# An antibody Fv against a Gordonia FAS1-like dehydratase domain protein

The target was a FAS1-like dehydratase domain-containing protein from Gordonia, and the sequence used may represent a single domain of it. The site lay along a strand near its N terminus and the acidic stretch that follows, bordered by helices and neighbouring strands. All structures and outcomes here were computed, so each change in binding is a prediction and was never measured.

Target sequence: MDSLVEGLSYAIDDVVVDPEHVAEFSAILGAPDDVVPPSYFNVVLMGVVREFVMSGAVPHHGVVHTAEAATYKRTLRLGEVVSTTLEVTTVRRRAGAVQVVTTTTVSAPDEPEIAVVTTTIAFEEEGAAADE

Starting heavy and light variable domains: VH: DVQLQESGPSLVKPSQTLSLTCSVTGDSRRRFSVSWIRKFPGNRLEYMGFVDAQGIIRYNPSLKSRISITRDTSKNQYYLDLNSVTTEDTATYYCANLRLSYWGQGTLVTVSA VL: DIVLTQSPATLSVTPGNSVSLSCRASQSVGNNLHWYQQKSHESPRLLIKYASTLESGIPSRFSGSGSGTDFTLSINSVETEDFGMYFCQQDNGFPYTFGGGTKLEIK

Co-folded model of the target and the binder:
């Protein structure tokens, strides 16, 4: 169980933008399957977000998303292999509430910041899930 | 300072299943996509398949349904099973990252009666 | 499958001389062609990625060129530690494939 501190980070290297999986994802959206839809960044980032959630650093319930900001320099390409990171950039505790800012990055060789997603969440320090 | 290391039996009988483990050590907060590659006698390399960090799995069609690649993310271990082996499966087996920039040491597996 | 044909199969060279190794793909792989060195009893080592980009820590006497179907690995002033096997590898289309290799040996 990881401690929630500024600088806590997770990384997933070599995430494949798989053509077959993209085709599946695009079919659900009703989108063309010869271009990676911009929303596929959410699929690529899901793994590192899951690592953070499963770490036990934040509760499994009672968590509110209060803000999100994203910068995308380009779309993903079919067959591309990218790396992802999530870093806890801010932890603020006030009056029994905890506010956490995470910065999640998608990178490729020689492209350090294809996407940067900043997410703010909040929760109460007590009443966090004790199990699961 | 991440390291990959293959382990498993060095001798397997024909028709049995060849089972190997790739252990990744170094940084417990870093997950990899893992590739399996083998080198036959005579220096021919074959890319066998991969499992990525999200669980997408691709197998070389040449191995048809004989191959299975799985993982245990809690142990940071990756597994290769190759069913119904023959002497033609004798090779040095490697695990590596998907970009093939980090390789394990390799383990020689001999298939013989 | 994309077939990578390496030539020559064996190249004998006196240290200090320069050599070029060829890799030809059966269809275009763009720049998704990579070069590896493998010495006896060692694992492959990545030398050149994306046809021409030198991997960090690899000596500058190694260089790569080409695109599409025809690729060349060049070693300027071969040193004794350079002898061994050289493989090209493509990851433009699955399954990823390797060339048959070129053995670089002392003349």
């Amino acid at each position: 169980m990881d401690s929630l501190v500024e600088g806590l980070s997770y990384a997933i290297d070599d995430v494949v933008v798989d053509p077959e999986h993209v085709a599946e994802f695009s079919a659900i959206l009703g989108a063309p399957d010869d271009v990676v839809p911009p929303s596929y960044f959410n699929v690529v980032l899901m793994g590192v977000v899951r690592e953070f959630v499963m770490s036990g650093a934040v509760p499994h319930h009672g968590v509110v998303h209060t803000a999100e900001a994203a910068t995308y320099k380009r779309t993903l390409r079919l067959g591309e292999v990218v790396s992802t990171t999530l870093e806890v950039t801010t932890v603020r505790r006030r009056a029994g509430a905890v506010q956490v800012v995470t910065t999640t990055t998608v990178s490729a060789p020689d492209e350090p910041e294809i996407a940067v997603v900043t997410t703010t969440i909040a929760f109460e320090e007590e009443g966090a899930a004790a199990d699961e | 300072d991440v390291q990959l290391q293959e382990s498993g039996p060095s001798l397997v009988k024909p028709s049995q299943t060849l089972s190997l483990t790739c252990s990744v050590t170094g940084d417990s907060r870093r997950r990899f996509s893992v590739s399996w590659i083998r080198k036959f006698p005579g220096n021919r390399l074959e890319y066998m398949g991969f499992v990525d960090a999200q669980g997408i799995i691709r197998y070389n069609p040449s191995l048809k349904s004989r191959i299975s690649i799985t993982r245990d993310t809690s142990k940071n271990q990756y597994y290769l099973d190759l069913n119904s082996v023959t002497t033609e499966d004798t090779a040095t087996y490697y695990c590596a990252n998907l970009r093939l920039s980090y390789w394990g040491q390799g383990t020689l597996v001999t298939v013989s009666a | 499958d994309i077939v990578l044909t390496q030539s020559p199969a064996t190249l004998s060279v006196t240290p200090g001389n320069s050599v070029s190794l060829s890799c030809r793909a059966s269809q275009s792989v763009g720049n998704n062609l990579h070069w590896y060195q493998q010495k006896s009893h060692e694992s492959p080592r990545l030398l050149i990625k994306y046809a021409s980009t030198l991997e960090s820590g690899i000596p500058s006497r190694f260089s790569g060129s080409g695109s599409g179907t025809d690729f060349t690995l060049s070693i300027n002033s071969v040193e004794t530690e350079d002898f061994g096997m050289y493989f090209c590898q493509q990851d433009n289309g699955f399954p990823y494939t390797f060339g048959g290799g070129t053995k670089l040996e002392i003349k």

Residues are numbered sequentially along each chain, with no antibody numbering scheme. Binder residues are labelled heavy or light, and all others belong to the target.

In the starting design, CDR-H1 ran alongside the target from Leu8 to Asp14. CDR-H2 covered Ile12, Val15 and Val16 and reached Asp18 and His21, while CDR-H3 met Asp14, Val81 and Ser83. Light Tyr50 rested on Pro109. A script chose the mutations, applying each set to the best design so far.

## The target's backbone and CDR-H1

Binding by the heavy D52V design was predicted to trail that of the starting design. Heavy Asp52, in CDR-H2, had hydrogen bonded to the backbone of Val16. Valine could only lie against that residue, and although heavy Gln54 picked up a bond to the same backbone, this apparently did not make up the difference. The aspartate was kept.

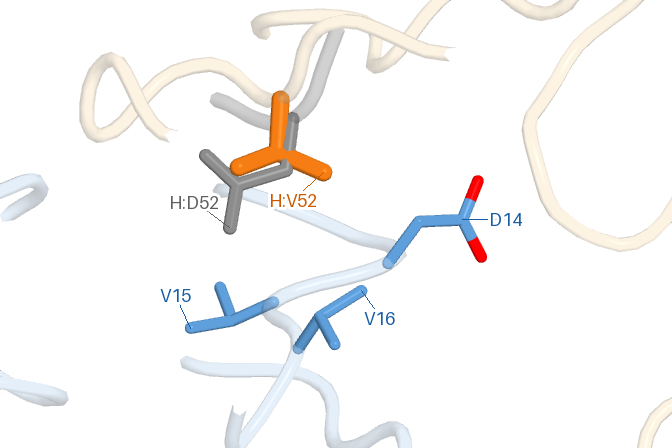
Heavy D52V beside target Asp14, Val15 and Val16, with the old side chain in gray, the new one in orange and the target's residues in blue. In every panel, a dashed line is a polar contact in that particular model; some don't hold up in repeat predictions, and the text doesn't count them.

Introducing heavy S33R gave much looser predicted binding. Heavy Ser33, in CDR-H1, had sat against Asp14 and hydrogen bonded to its backbone, whereas the arginine design could not be placed reliably on the target. A positive charge near an aspartate looks attractive, but this position probably had too little room for so long a side chain. Serine stayed.

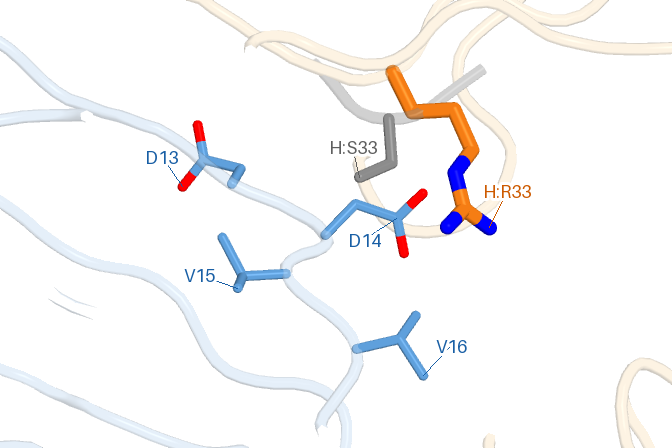
Heavy S33R with target Asp13, Asp14, Val15 and Val16.

The short version for heavy R29G was far worse predicted binding. Heavy Arg29 had formed a salt bridge with Asp2, lain across Leu8 and Tyr10, and paired its backbone with that of Ala11. With glycine, no dependable complex emerged. Removing the side chain may have both uncovered the strand and made CDR-H1 too flexible, and the mutation was dropped.

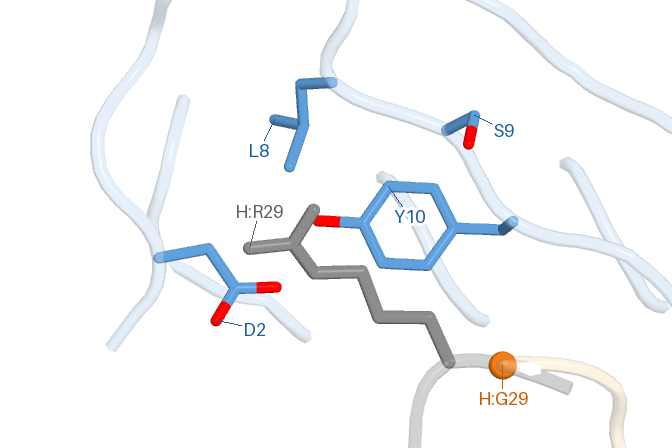
Heavy R29G with target Asp2, Leu8, Ser9 and Tyr10.

Carrying heavy R29N and R30E, the binder was predicted to interact far more weakly than the starting design, and its position on the target was again uncertain. Asparagine lacked the reach and charge of heavy Arg29. Heavy Arg30 had contacted Ala11 and formed a salt bridge with Asp13, which glutamate would be expected to repel. Either mutation could have been responsible, and neither was kept.

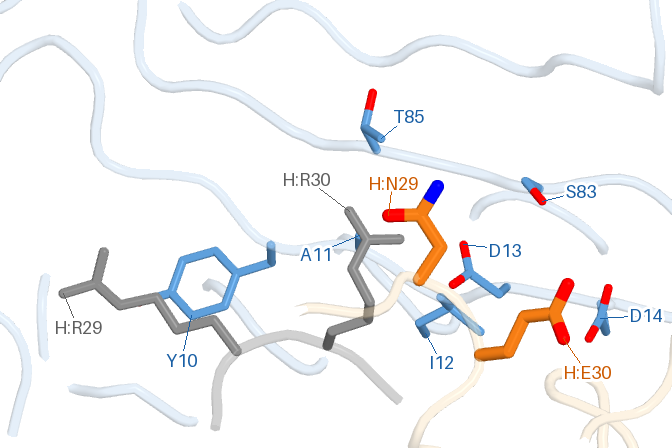
Heavy R29N and R30E, laid onto the earlier design's pose, with target Tyr10 through Asp14, Ser83 and Thr85.

## The hydrophobic patch around Val15

Against the target, the design with heavy R30S and Q54L was predicted to perform better than the starting design. Heavy Gln54 had touched only Val15, while leucine reached Ile12, Val15 and Val44, a nonpolar patch well suited to it. Heavy Ser30 gave up the Asp13 salt bridge and merely grazed Ala11.

The surroundings shifted too. Heavy Ser33 and the backbone of heavy Ala53 gained hydrogen bonds to Asp14, while heavy Arg29 and Arg31 lost their backbone pairing with Ala11. Heavy Arg29 also left Tyr10, and heavy Arg31 came close to the like charge of Arg50. Better hydrophobic packing was a plausible source of the gain, although this design could not separate the two mutations. Both were carried forward.

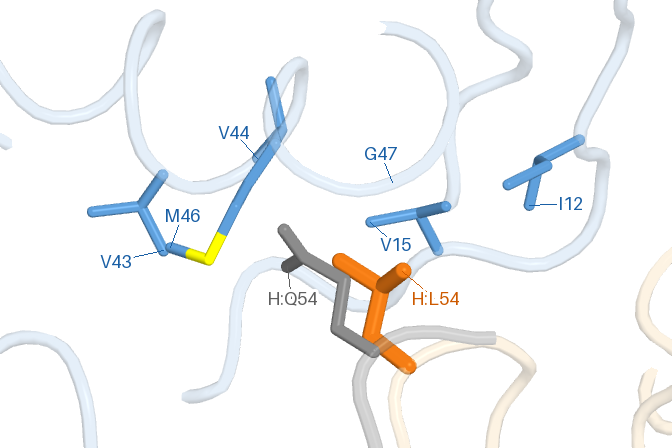
Heavy Q54L among target Ile12, Val15, Val43, Val44, Met46 and Gly47.

The predicted outcome of heavy L54M was no real change in binding. Methionine retained the contacts with Ile12 and Val15 and exchanged Val44 for Gly47. The patch seemed to accept either aliphatic side chain, and leucine remained.

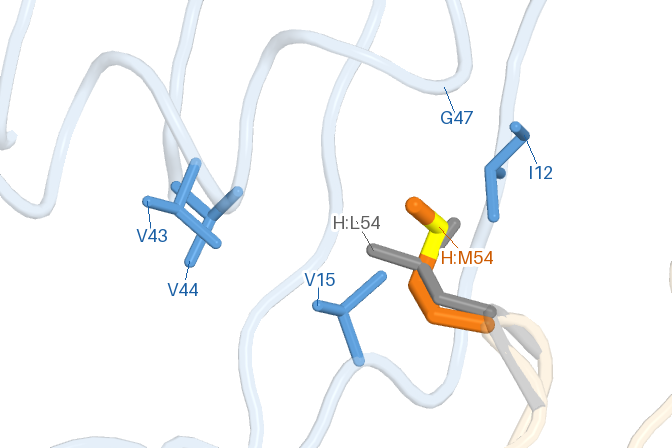
Heavy L54M with target Ile12, Val15, Val43, Val44 and Gly47.

## Asp14 and CDR-H3

Predicted binding by the heavy R99L design fell short of the best design so far. Heavy Arg99, in CDR-H3, had made a salt bridge with Asp14 and a hydrogen bond to Ser83. Leucine replaced these with a nonpolar contact on Val81. Heavy Arg31 was no longer close to Arg50, but that relief apparently mattered less than the lost polar bonds. The arginine was retained.

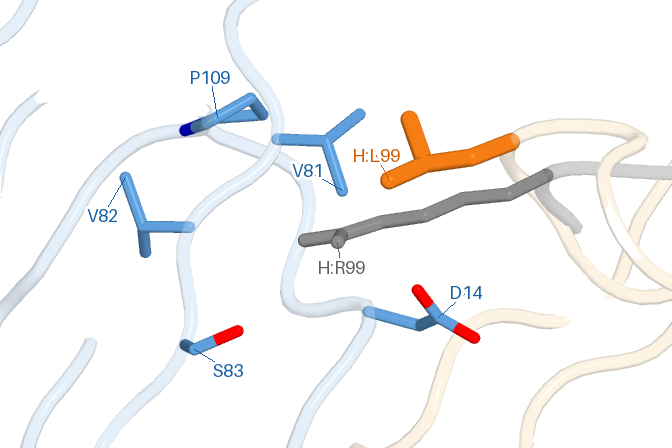
Heavy R99L with target Asp14, Val81, Val82, Ser83 and Pro109.

## CDR-H2, from Ile12 to His21

With heavy I56L introduced, the computed binding became tighter. Both isoleucine and leucine lay against Asp18 and His21, so the contacts did not explain the gain. Moving the branch one carbon away from the backbone may have allowed a more comfortable fit. This became the best design so far.

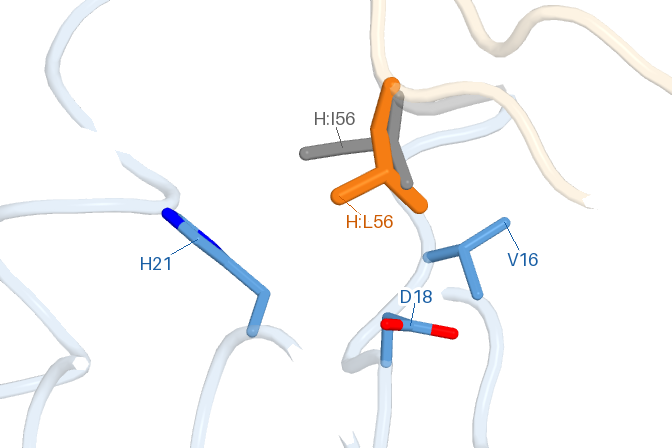
Heavy I56L with target Val16, Asp18 and His21.

For heavy D52N, the short version was that binding was expected to be much worse. Heavy Asp52 had been touching Val16 and bonding to its backbone, and the asparagine design yielded no trustworthy complex. Together with the valine result, this suggested a need for the carboxylate, a strong hydrogen bond acceptor. It was unclear why so conservative a change cost so much, and aspartate stayed.

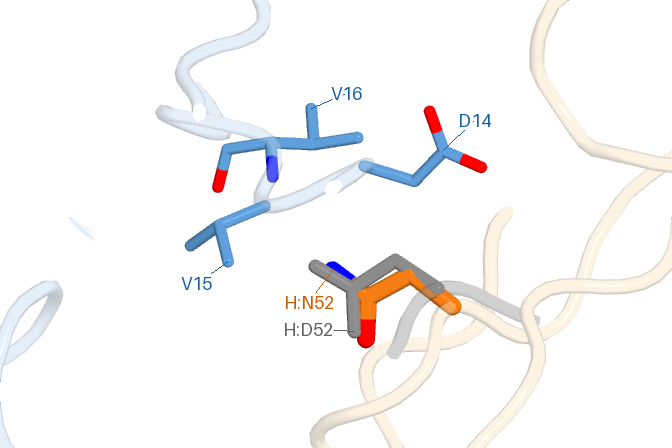
Heavy D52N, laid onto the earlier design's pose, with target Asp14, Val15 and Val16.

Carrying heavy A53G, the binder formed a modelled interaction stronger than that of the best design so far. The backbone hydrogen bond to Asp14 was present with either residue, and no new contact accounted for the improvement. Losing the methyl group may have eased a close approach between the backbones, or let the loop turn with less strain. Glycine was carried forward.

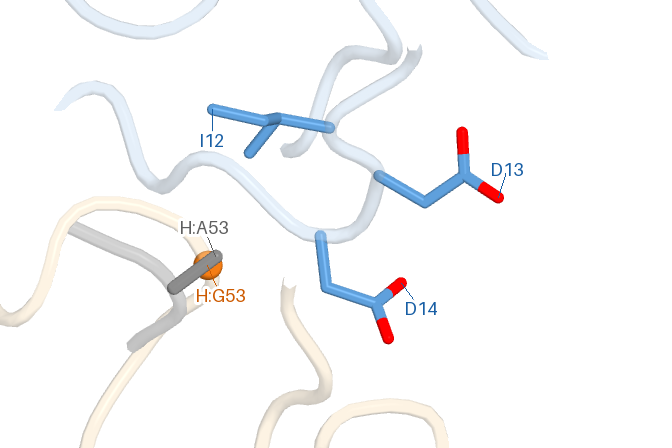
Heavy A53G with target Ile12, Asp13 and Asp14.

Against the target, the design with heavy L54F and L56I was predicted to perform worse than the best design so far. Phenylalanine kept Val15 but traded Ile12 and Val44 for Val43 and Gly47, while isoleucine kept His21 and lost Asp18. Heavy Arg29 regained Leu8, Tyr10 and its backbone bond to Ala11, which was not enough. Because L56I undid an earlier gain, the loss could not be assigned to the aromatic ring. Both leucines stayed.

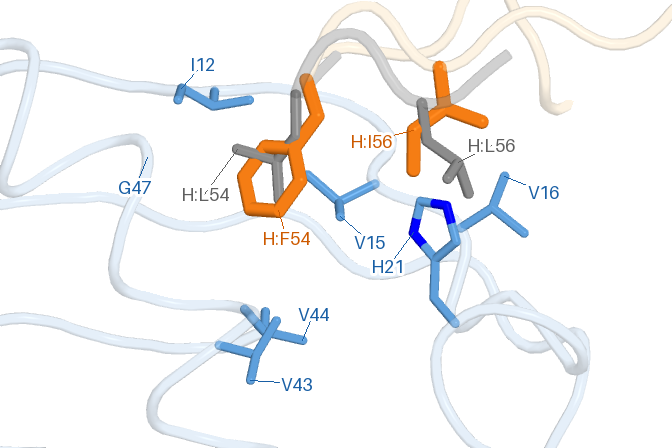
Heavy L54F and L56I with target Ile12, Val15, Val16, His21, Val43, Val44 and Gly47.

The outcome of heavy F50W was essentially unchanged predicted binding. Tryptophan covered Val16 as phenylalanine had and extended to Asp18, and heavy Arg99 gained a contact with Pro109. There appeared to be room for the larger ring but little benefit from it, so phenylalanine was kept.

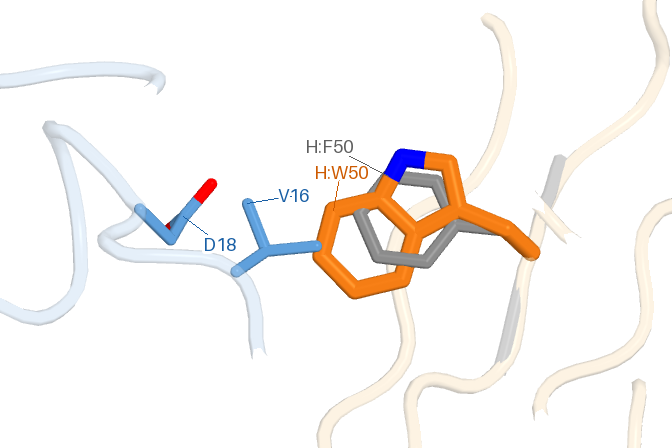
Heavy F50W with target Val16 and Asp18.

## Around Asp13 and Asp14

Binding by the heavy S30R design was predicted to surpass that of the best design so far. Serine had by then been only brushing Ile12 and Glu51. The restored arginine lay against Ala11 and Asp13 and remade the Asp13 salt bridge, while heavy Arg29 recovered Leu8, Tyr10 and its backbone pairing with Ala11.

CDR-H2 gave up some packing in exchange: heavy Asp52 on Val16, heavy Leu54 on Val44 and heavy Leu56 on His21. The arginine was carried forward. Its benefit suggested that the earlier gain from R30S with Q54L had come from the leucine, although the rest of the design had changed in between.

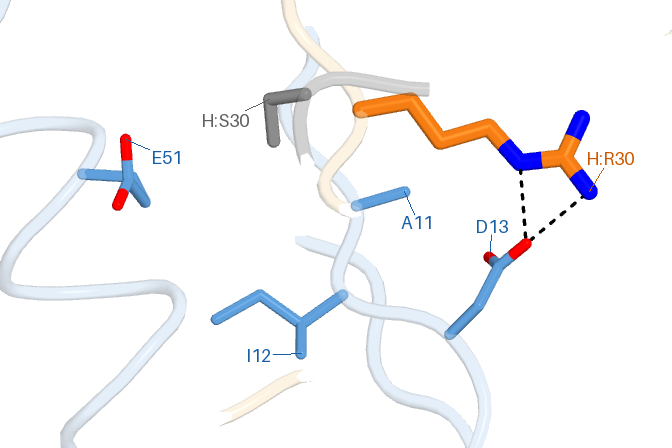
Heavy S30R with target Ala11, Ile12, Asp13 and Glu51.

Introducing heavy R30G and G53F together led to far looser predicted binding, with no reliable placement on the target. Glycine removed the side chain that paired with Asp13. Phenylalanine added a large ring where heavy Gly53 had been making backbone hydrogen bonds to both Asp13 and Asp14. Since serine had been tolerated at heavy position 30, crowding at heavy position 53 was a reasonable suspect, but it was not tested alone. Both mutations were discarded.

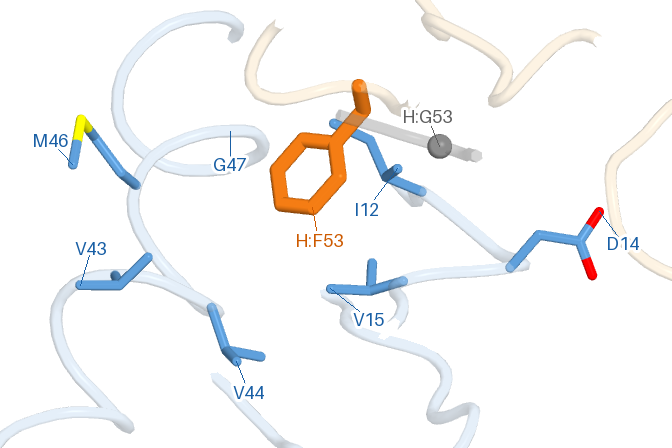
Heavy G53F with target Ile12, Asp14, Val15, Val43, Val44, Met46 and Gly47.

The short version for heavy L98R was that binding was predicted to be far weaker. Heavy Leu98, in CDR-H3, had fitted among Asp14, Val16 and Val81. Arginine still touched Asp14 and Val81, but lost Val16 and formed no salt bridge with the aspartate, so its charge was probably poorly accommodated. Elsewhere, heavy Arg29 gained a salt bridge to Asp2 but lost a bond to the Ser9 backbone, heavy Asp52 left Val15, and heavy Gly53 lost its backbone bond to Asp13. Leucine was retained.

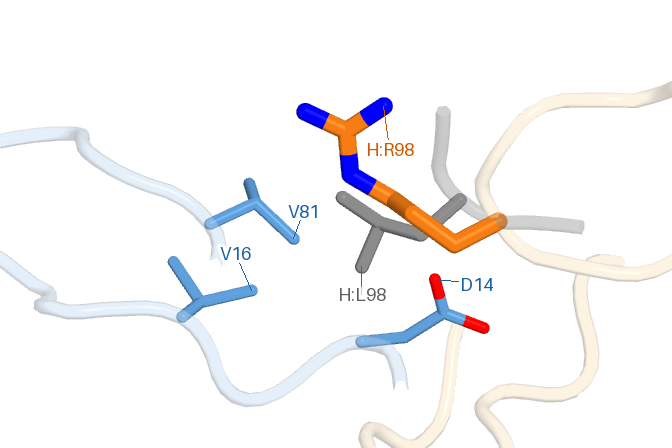
Heavy L98R with target Asp14, Val16 and Val81.

## The interface as a whole

The best design overall was the one obtained with heavy S30R. It differed from the start by heavy A53G, Q54L and I56L, all in CDR-H2. Its predicted binding was far better than that of the starting design, and its interface was modelled with confidence.

Final sequences: VH: DVQLQESGPSLVKPSQTLSLTCSVTGDSRRRFSVSWIRKFPGNRLEYMGFVDGLGLIRYNPSLKSRISITRDTSKNQYYLDLNSVTTEDTATYYCANLRLSYWGQGTLVTVSA VL: DIVLTQSPATLSVTPGNSVSLSCRASQSVGNNLHWYQQKSHESPRLLIKYASTLESGIPSRFSGSGSGTDFTLSINSVETEDFGMYFCQQDNGFPYTFGGGTKLEIK

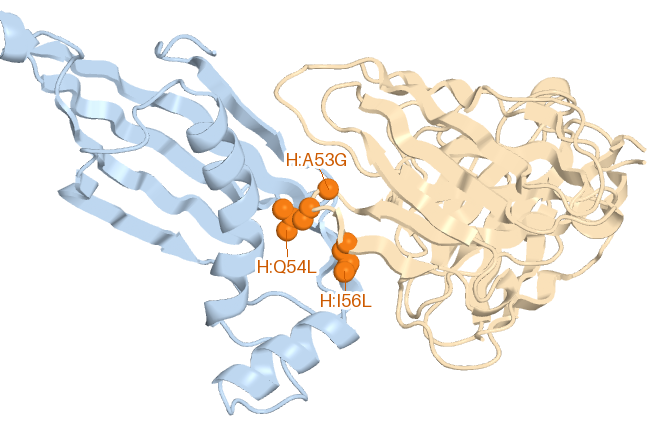
The whole final complex, with the target in pale blue, the binder in pale orange and the side chains that differ from the start as orange spheres.

The predictions favored a binder that paired with the target's backbone from Ala11 to Asp14 and met the acidic residues with well-placed arginines. Heavy Arg29 covered Leu8 and Tyr10, heavy Arg30 paired with Asp13, and heavy Arg99 engaged Asp14 and Ser83. Heavy Arg31 on Glu51, heavy Arg58 on Asp18 and Glu20, and light Tyr50 on Pro109 also belonged to the interface, but were never varied.

Close to the target's backbone, the predictions favored small or precisely matched residues: serine at heavy position 33, aspartate at 52 and glycine at 53. Around these they favored nonpolar side chains, with leucine or methionine at heavy 54, leucine at heavy 56 and 98, and phenylalanine or tryptophan at heavy 50. They argued against removing the arginines at heavy 29 or 99, replacing the carboxylate at heavy 52 and, less certainly, adding bulk at heavy 53. Positive charge helped only in the right place, and arginine at heavy 33 or 98 was strongly disfavored even with Asp14 next to both.